The target was an EfeO-type cupredoxin-like domain-containing protein from Erwinia typographi, possibly just one domain of it.

Target sequence: MPITLTDSGFLPNELTAFAGKKLNIRMTNISSRVAELESYDMKFEKITPQGKTVSVFAGPLRPGKYRFFDDYSLSGYSGWLTVREE

The site spanned strands bearing target residues Pro2, Asn24, Arg26, Thr28, Lys46 and Gly51 to Ser55, among others, and loops bearing Ser8, Leu11 and Ile30. The binder was a nanobody, numbered sequentially along its chain, and began without a dependable docked position.

Starting nanobody: QVQLVESGGGSVQAGGSLRLSCAASGRTSSISVMAWFRQAPGKERENVAVIDIGSGSAYYAESVKGRFTISRDNAKNTVYLQMNSLKPEDTAVYYCAAVPLDPDYEYDDDDNVYWGQGTQVTVSS

Structure prediction before any mutation:
Amino acid sequence: MPITLTDSGFLPNELTAFAGKKLNIRMTNISSRVAELESYDMKFEKITPQGKTVSVFAGPLRPGKYRFFDDYSLSGYSGWLTVREE
Amino acid sequence: QVQLVESGGGSVQAGGSLRLSCAASGRTSSISVMAWFRQAPGKERENVAVIDIGSGSAYYAESVKGRFTISRDNAKNTVYLQMNSLKPEDTAVYYCAAVPLDPDYEYDDDDNVYWGQGTQVTVSS
Repeated sequence: MPITLTDSGFLPNELTAFAGKKLNIRMTNISSRVAELESYDMKFEKITPQGKTVSVFAGPLRPGKYRFFDDYSLSGYSGWLTVREE
Repeated sequence: QVQLVESGGGSVQAGGSLRLSCAASGRTSSISVMAWFRQAPGKERENVAVIDIGSGSAYYAESVKGRFTISRDNAKNTVYLQMNSLKPEDTAVYYCAAVPLDPDYEYDDDDNVYWGQGTQVTVSS
């Protein structure tokens, strides 16, 4: 599941997935700063240098809504993963 | 496998306008996002504008909001940056960047962003 981090937040800032599957989220950081892709709900935390892509794994997850964010963001941008039943 | 060529840079007086172009070639069907960056002398590179190629949604740095417009021509694989009401602080080398779509199962941990060579913009007072 690709996402892009910009100085204006995540693109897309809403993701969807099906429950019971392990997910791979790949973030490319094109913001003007180092970032940290982090989620308490999905239990990942990874530093992402400017211009680089990192990969994190989440789940398998139950249906629900799960937040991720850039921990280095001064603006506190968030992204959301909505997990649905198949 | 994507090449980016910027054009349209040059010198202009404060209050003037310029339009930058970024032509993409190669495997352009796999580009998800294109963006403009700039780097002024002695400063770090900063993101200026971003466009989602699929939706056309655009995002801007606060310092350029209301003055700059990013747009796309998907038939030409080209994005543009229209720069209005230019200020001396807009003086920089402007870079185009492209972010490809990634496959679900592959890692590509060092070359996921394609960069152009840059075009100089100089705004004199």

All structures and effects came from comparing computer predictions, with nothing measured. Each round modified the incumbent, the best design so far.

## Round 1: position 107

Leucine in place of Tyr107, in the nanobody's CDR3 loop, was predicted to be tolerated. Neither version docked convincingly, so losing the aromatic ring could not be interpreted through contacts.

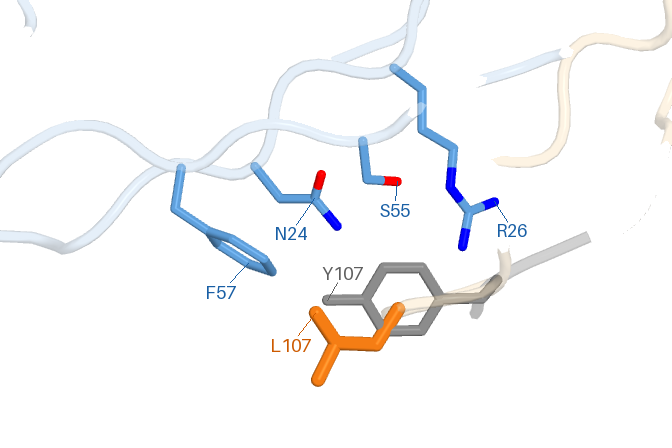
Leucine in place of Tyr107 near target Asn24, Arg26 and Phe57, with the old side chain gray, the new orange and target residues blue. These views use one predicted model apiece and draw its polar contacts as dashes; the text follows the consensus of the predictions, so the two can differ.

## Round 2: position 112

With leucine in place of CDR3's Asn112, predicted binding was weaker. A side chain able to form hydrogen bonds was lost, but docking remained too uncertain to establish a cause.

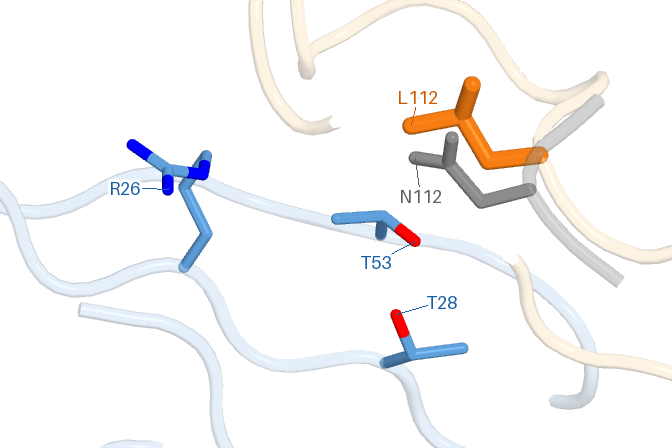
Leucine in place of Asn112, with target Arg26, Thr28 and Thr53.

## Round 3: position 102

Phenylalanine in place of Asp102, also in CDR3, left predicted binding about the same. Exchanging a charge for a ring did not settle the nanobody's position, and the starting design remained the incumbent.

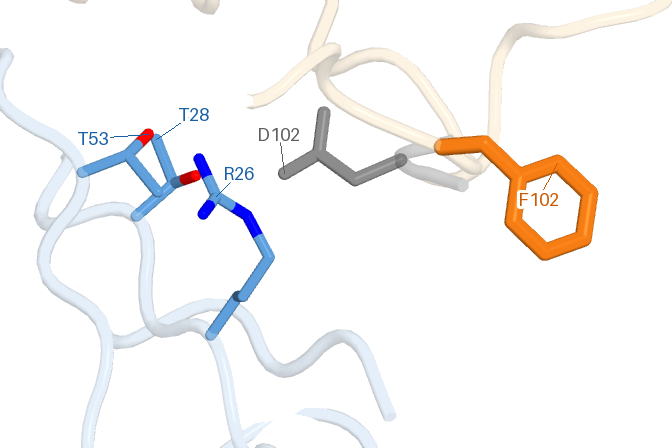
Phenylalanine in place of Asp102, with target Arg26, Thr28 and Thr53.

## Round 4: positions 50 and 107

Phenylalanine in place of CDR2's Val50, with histidine in place of Tyr107, was predicted to be damaging. Again there was no trustworthy interface to explain the result or separate the mutations.

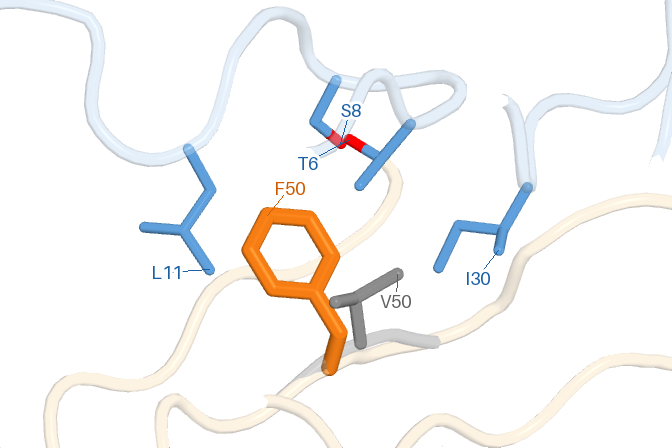
Phenylalanine in place of Val50, with target Thr6, Leu11 and Ile30.

## Round 5: position 59

Leucine in place of CDR2's Tyr59 made predicted binding far stronger and gave a new incumbent. The nanobody now had a defined position, with Leu59 against target Ser8, Gly9 and Leu11. A compact nonpolar side chain plausibly suited this loop, although tyrosine's earlier contacts were unknown.

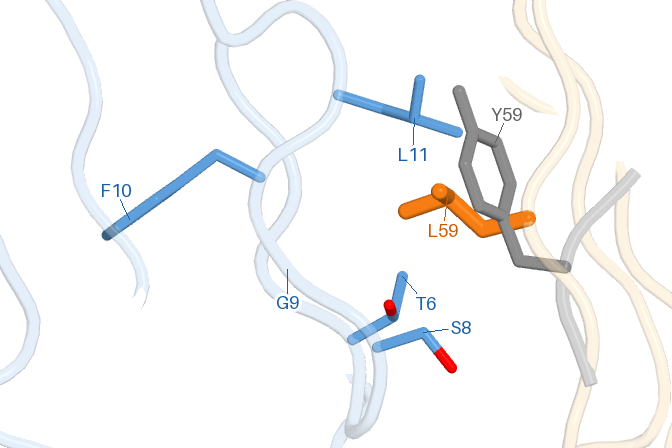
Leucine in place of Tyr59, with target Ser8, Gly9 and Leu11.

## Round 6: positions 99 and 112

Glycine in place of Val99 and aspartate in place of Asn112, both in CDR3, were predicted to be severely damaging. Valine had rested on target Thr28, while asparagine had hydrogen-bonded to target Thr53 and, through its backbone, Gly51. Reliable docking vanished. Removing valine's bulk or asparagine's side-chain hydrogen-bond donor could each have contributed.

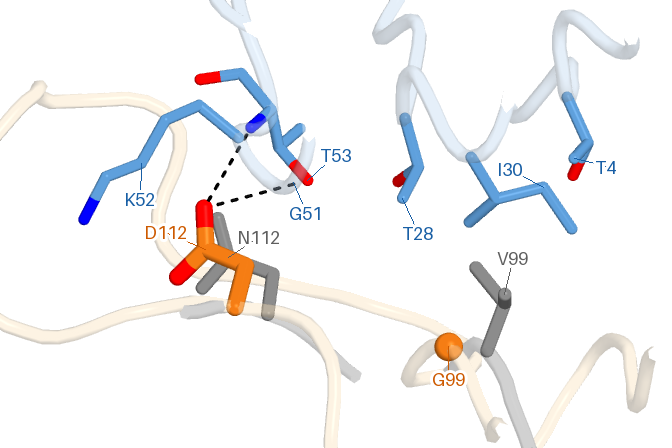
Glycine in place of Val99 and aspartate in place of Asn112, with target Thr28, Gly51 and Thr53.

## Round 7: positions 57 and 103

Arginine in place of CDR2's Ser57, with isoleucine in place of CDR3's Pro103, was predicted to be tolerated. Arginine lay against target Leu11, which serine had only grazed, and isoleucine kept proline's contact with target Thr53. Binder Val50 gained contact with target Ile30, but binder Asp102 lost its salt bridge to target Arg26, perhaps offsetting the gains. The incumbent stayed.

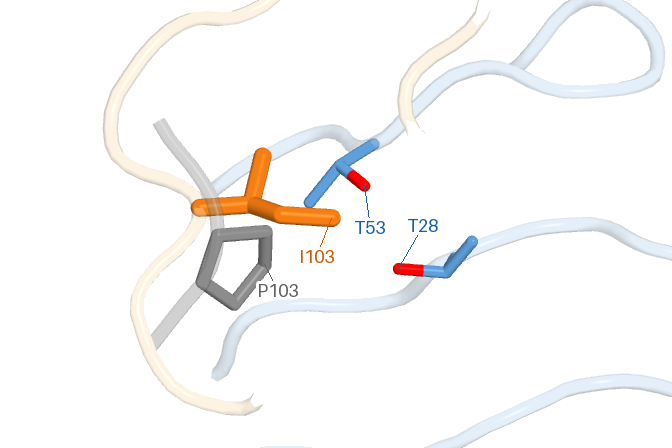
Isoleucine in place of Pro103, with target Thr28 and Thr53.

## Round 8: positions 101 and 106

Aspartate in place of both Leu101 and Glu106 in CDR3 was predicted to be advantageous, and both were carried forward. Leucine had only brushed target Pro2; Asp101 packed against it and formed a salt bridge with target Arg26, replacing the one from binder Asp102. Binder Ser32 also reached Pro2.

Meanwhile, Asp106 gave up glutamate's salt bridge to target Lys46, and some contacts with target Thr53 disappeared. The new charge pairing was a plausible source of the gain, though it was not isolated.

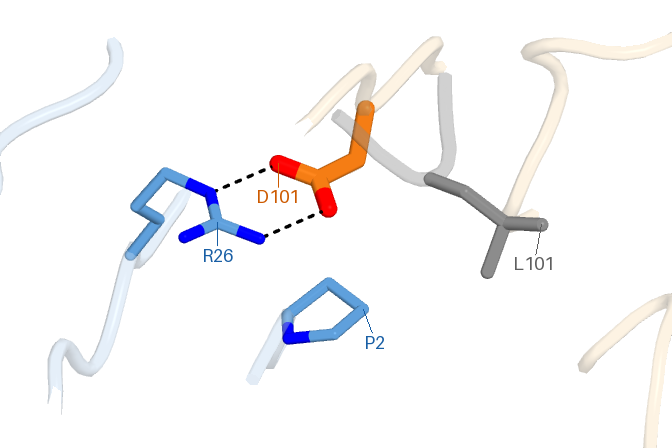
Aspartate in place of Leu101, with target Pro2 and Arg26.

## Round 9: position 101

Predicted binding weakened with glutamate in place of Asp101. Contact with target Pro2 survived, but the salt bridge to target Arg26 broke, and a new hydrogen bond to that arginine from binder Asp102's backbone did not compensate. Since the charge was unchanged, the extra methylene probably misplaced the carboxylate.

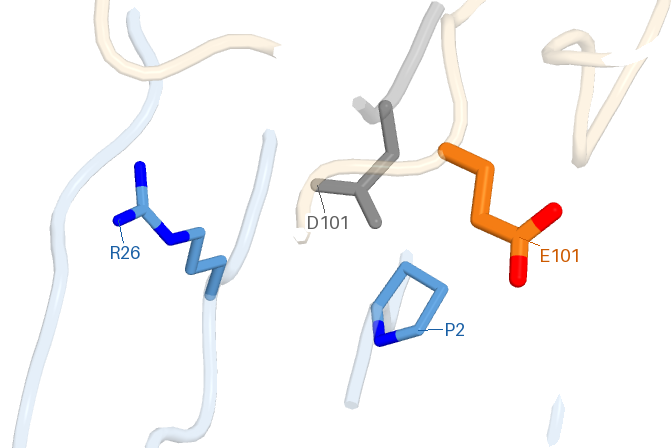
Glutamate in place of Asp101, with target Pro2 and Arg26.

## Round 10: positions 59 and 111

Glutamine in place of Leu59, with tyrosine in place of CDR3's Asp111, made predicted binding much weaker. Leucine had covered target Ser8, Gly9 and Leu11, and aspartate had paired with target Lys52. The mutant no longer docked convincingly, possibly because of the polar amide at 59, the missing charge at 111, or both.

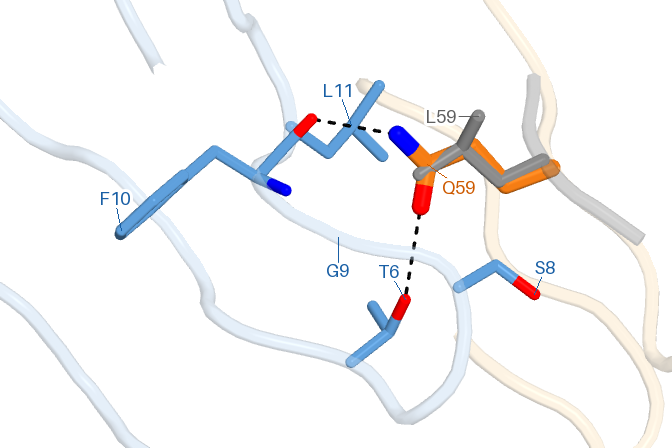
Glutamine in place of Leu59, with target Ser8, Gly9 and Leu11.

## Round 11: position 103

Glycine in place of Pro103 was predicted to be damaging. Both residues merely skimmed target Arg26. Binder Ser32 lost contact with target Pro2, while binder Asn112 gained a hydrogen bond to target Thr28. These shifts explained little, but glycine's flexibility may have loosened CDR3.

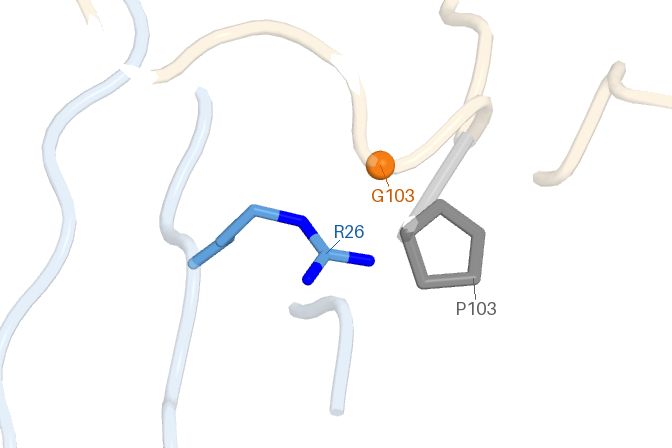
Glycine in place of Pro103, with target Arg26.

## Round 12: positions 59 and 100

Tyrosine in place of Leu59, with alanine in place of CDR3's Pro100, strengthened predicted binding, and this design became the incumbent. The restored tyrosine touched target Ser8 and Leu11 but no longer Gly9; neither residue at 100 made steady contact. Binder Val33, Val99 and Asp101 gained packing on target Leu11, Ile30 and Arg26 respectively, while binder Ser32, Asp52 and Tyr60 lost contacts.

Removing proline may have let CDR3 settle differently, but neither mutation could be credited alone. Set beside round 5, this suggested that the preference at 59 depended on the surrounding sequence.

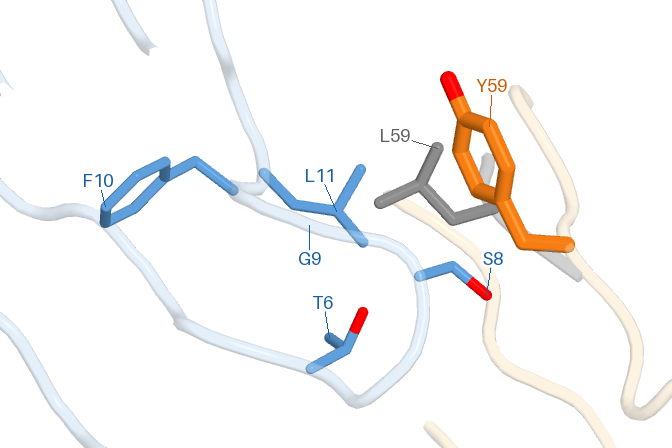
Tyrosine in place of Leu59, with target Ser8, Gly9 and Leu11.

## Round 13: positions 105 and 109

Histidine in place of Tyr105 and proline in place of Asp109, both in CDR3, gave weaker predicted binding. Tyrosine's backbone had hydrogen-bonded to target Asn24 and Arg26; aspartate had made a salt bridge with Arg26 and a backbone hydrogen bond with target Thr53. Only glancing contacts remained at both positions, and packing on target Ile30 and Phe57 was also reduced. Proline has neither a charge nor a backbone NH, making it a plausible contributor.

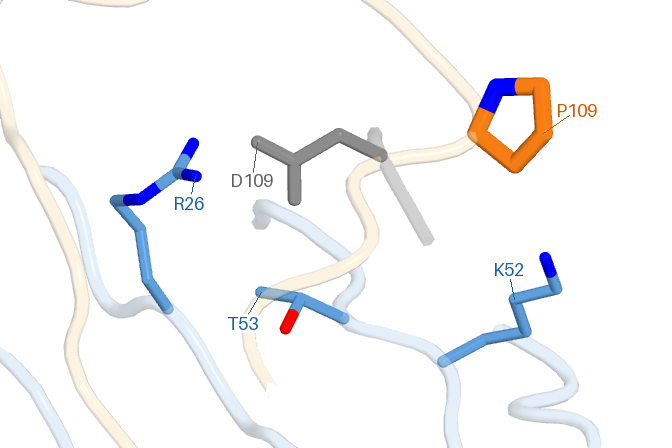
Proline in place of Asp109, with target Arg26, Lys52 and Thr53.

## Round 14: positions 32 and 103

Isoleucine in place of CDR1's Ser32, with valine in place of Pro103, was predicted to be damaging. Serine had grazed target Thr4, whereas isoleucine packed against target Pro2; valine kept only one of proline's faint contacts, with target Arg26. Binder Val33, Asp101 and Tyr105 lost interactions with target Leu11, Arg26 and Asn24 respectively, which apparently outweighed the new packing.

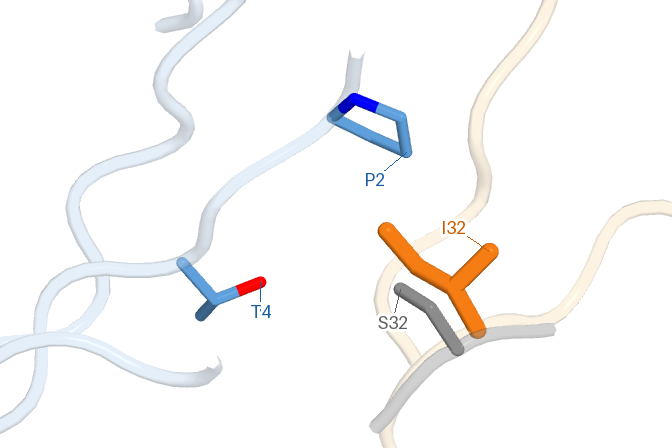
Isoleucine in place of Ser32, with target Pro2 and Thr4.

## Round 15: positions 103 and 105

Isoleucine in place of Pro103, with glutamate in place of Tyr105, was predicted to be tolerated, leaving the incumbent unchanged. Isoleucine packed against target Pro2, which proline had scarcely reached. Glutamate preserved the backbone hydrogen bonds to target Asn24 and Arg26, suggesting that these did not require tyrosine's ring.

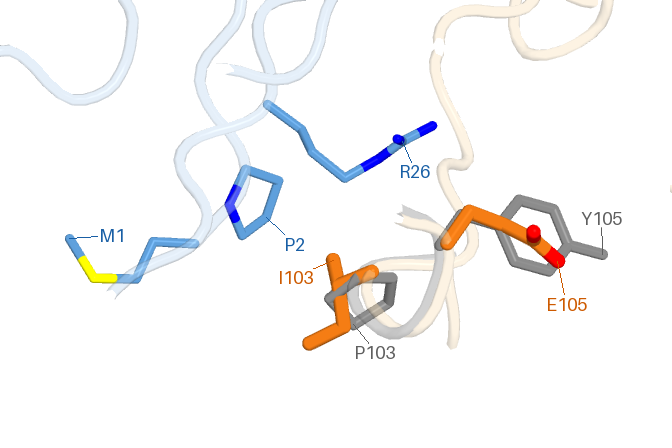
Isoleucine in place of Pro103 and glutamate in place of Tyr105, with target Met1, Pro2 and Arg26.

## Round 16: positions 109 and 110

Predicted binding was far weaker with threonine in place of Asp109 and tyrosine in place of Asp110. Threonine lay against target Lys52 and Val54, with no salt bridge to Arg26. The backbone hydrogen bond to target Thr53 passed from binder position 109 to the previously peripheral 110, suggesting that CDR3 had slipped. New polar contacts from binder Asp111 and Asn112 did not offset this and other losses at target Asn24, Arg26 and Ile30.

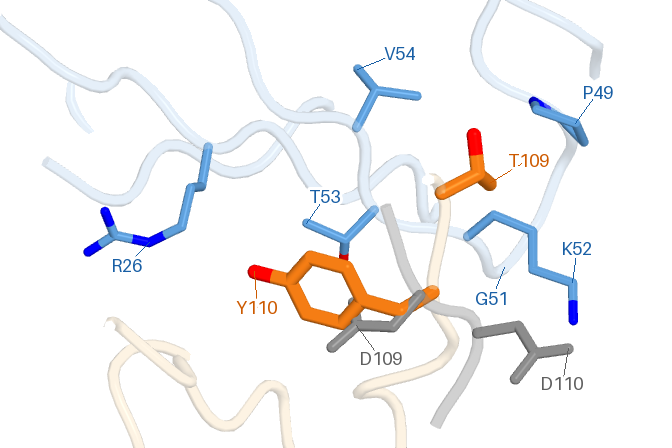
Threonine in place of Asp109 and tyrosine in place of Asp110, with target Arg26, Lys52 and Thr53.

## Round 17: position 99

Glutamine in place of Val99 was predicted to be severely damaging. Valine had nestled against target Thr28 and Ile30; with glutamine, dependable docking was lost. Together with round 6, this suggested a need for compact nonpolar bulk, which neither glycine nor glutamine supplied.

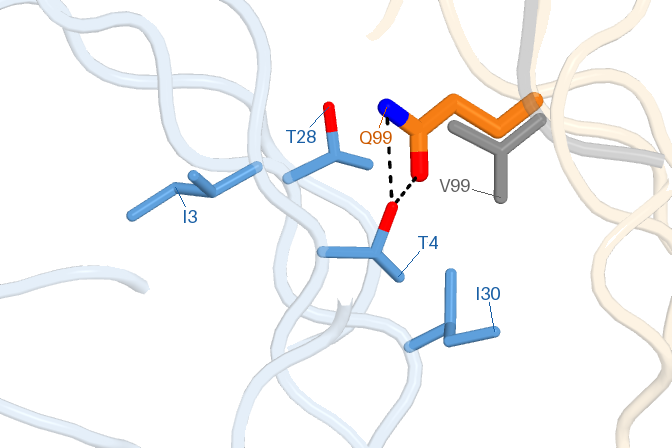
Glutamine in place of Val99, with target Thr28 and Ile30.

## The design and its interface

The round 12 design was the best overall, with a confidently modelled interface and far stronger predicted binding than the start. It differed only by Ala100, Asp101 and Asp106, since position 59 had returned to tyrosine.

Final nanobody: QVQLVESGGGSVQAGGSLRLSCAASGRTSSISVMAWFRQAPGKERENVAVIDIGSGSAYYAESVKGRFTISRDNAKNTVYLQMNSLKPEDTAVYYCAAVADDPDYDYDDDDNVYWGQGTQVTVSS

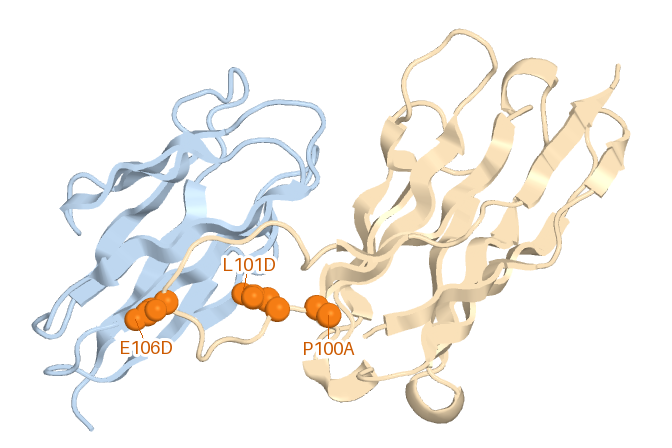
The final complex, with the target pale blue, the binder pale orange and side chains differing from the start as orange spheres.

The predictions favored nonpolar cover for target Leu11, supplied by binder Val33, Val50 and Tyr59, and for target Ile30, supplied by binder Phe37, Val99 and Val113. Position 59 could hold leucine or tyrosine depending on context, while 99 favored valine.

Around target Arg26, they favored short acidic side chains at binder positions 101 and 109. Binder Asp108 paired with target Lys46, Asn112 hydrogen-bonded to target Thr53, and the binder's backbone at 105, 107 and 109 added further hydrogen bonds, though not all these contacts were tested individually.

The predictions argued against glutamine at 99, glutamate at 101 and glycine at 103, and, less certainly because the mutations came in pairs, against giving up Asp109.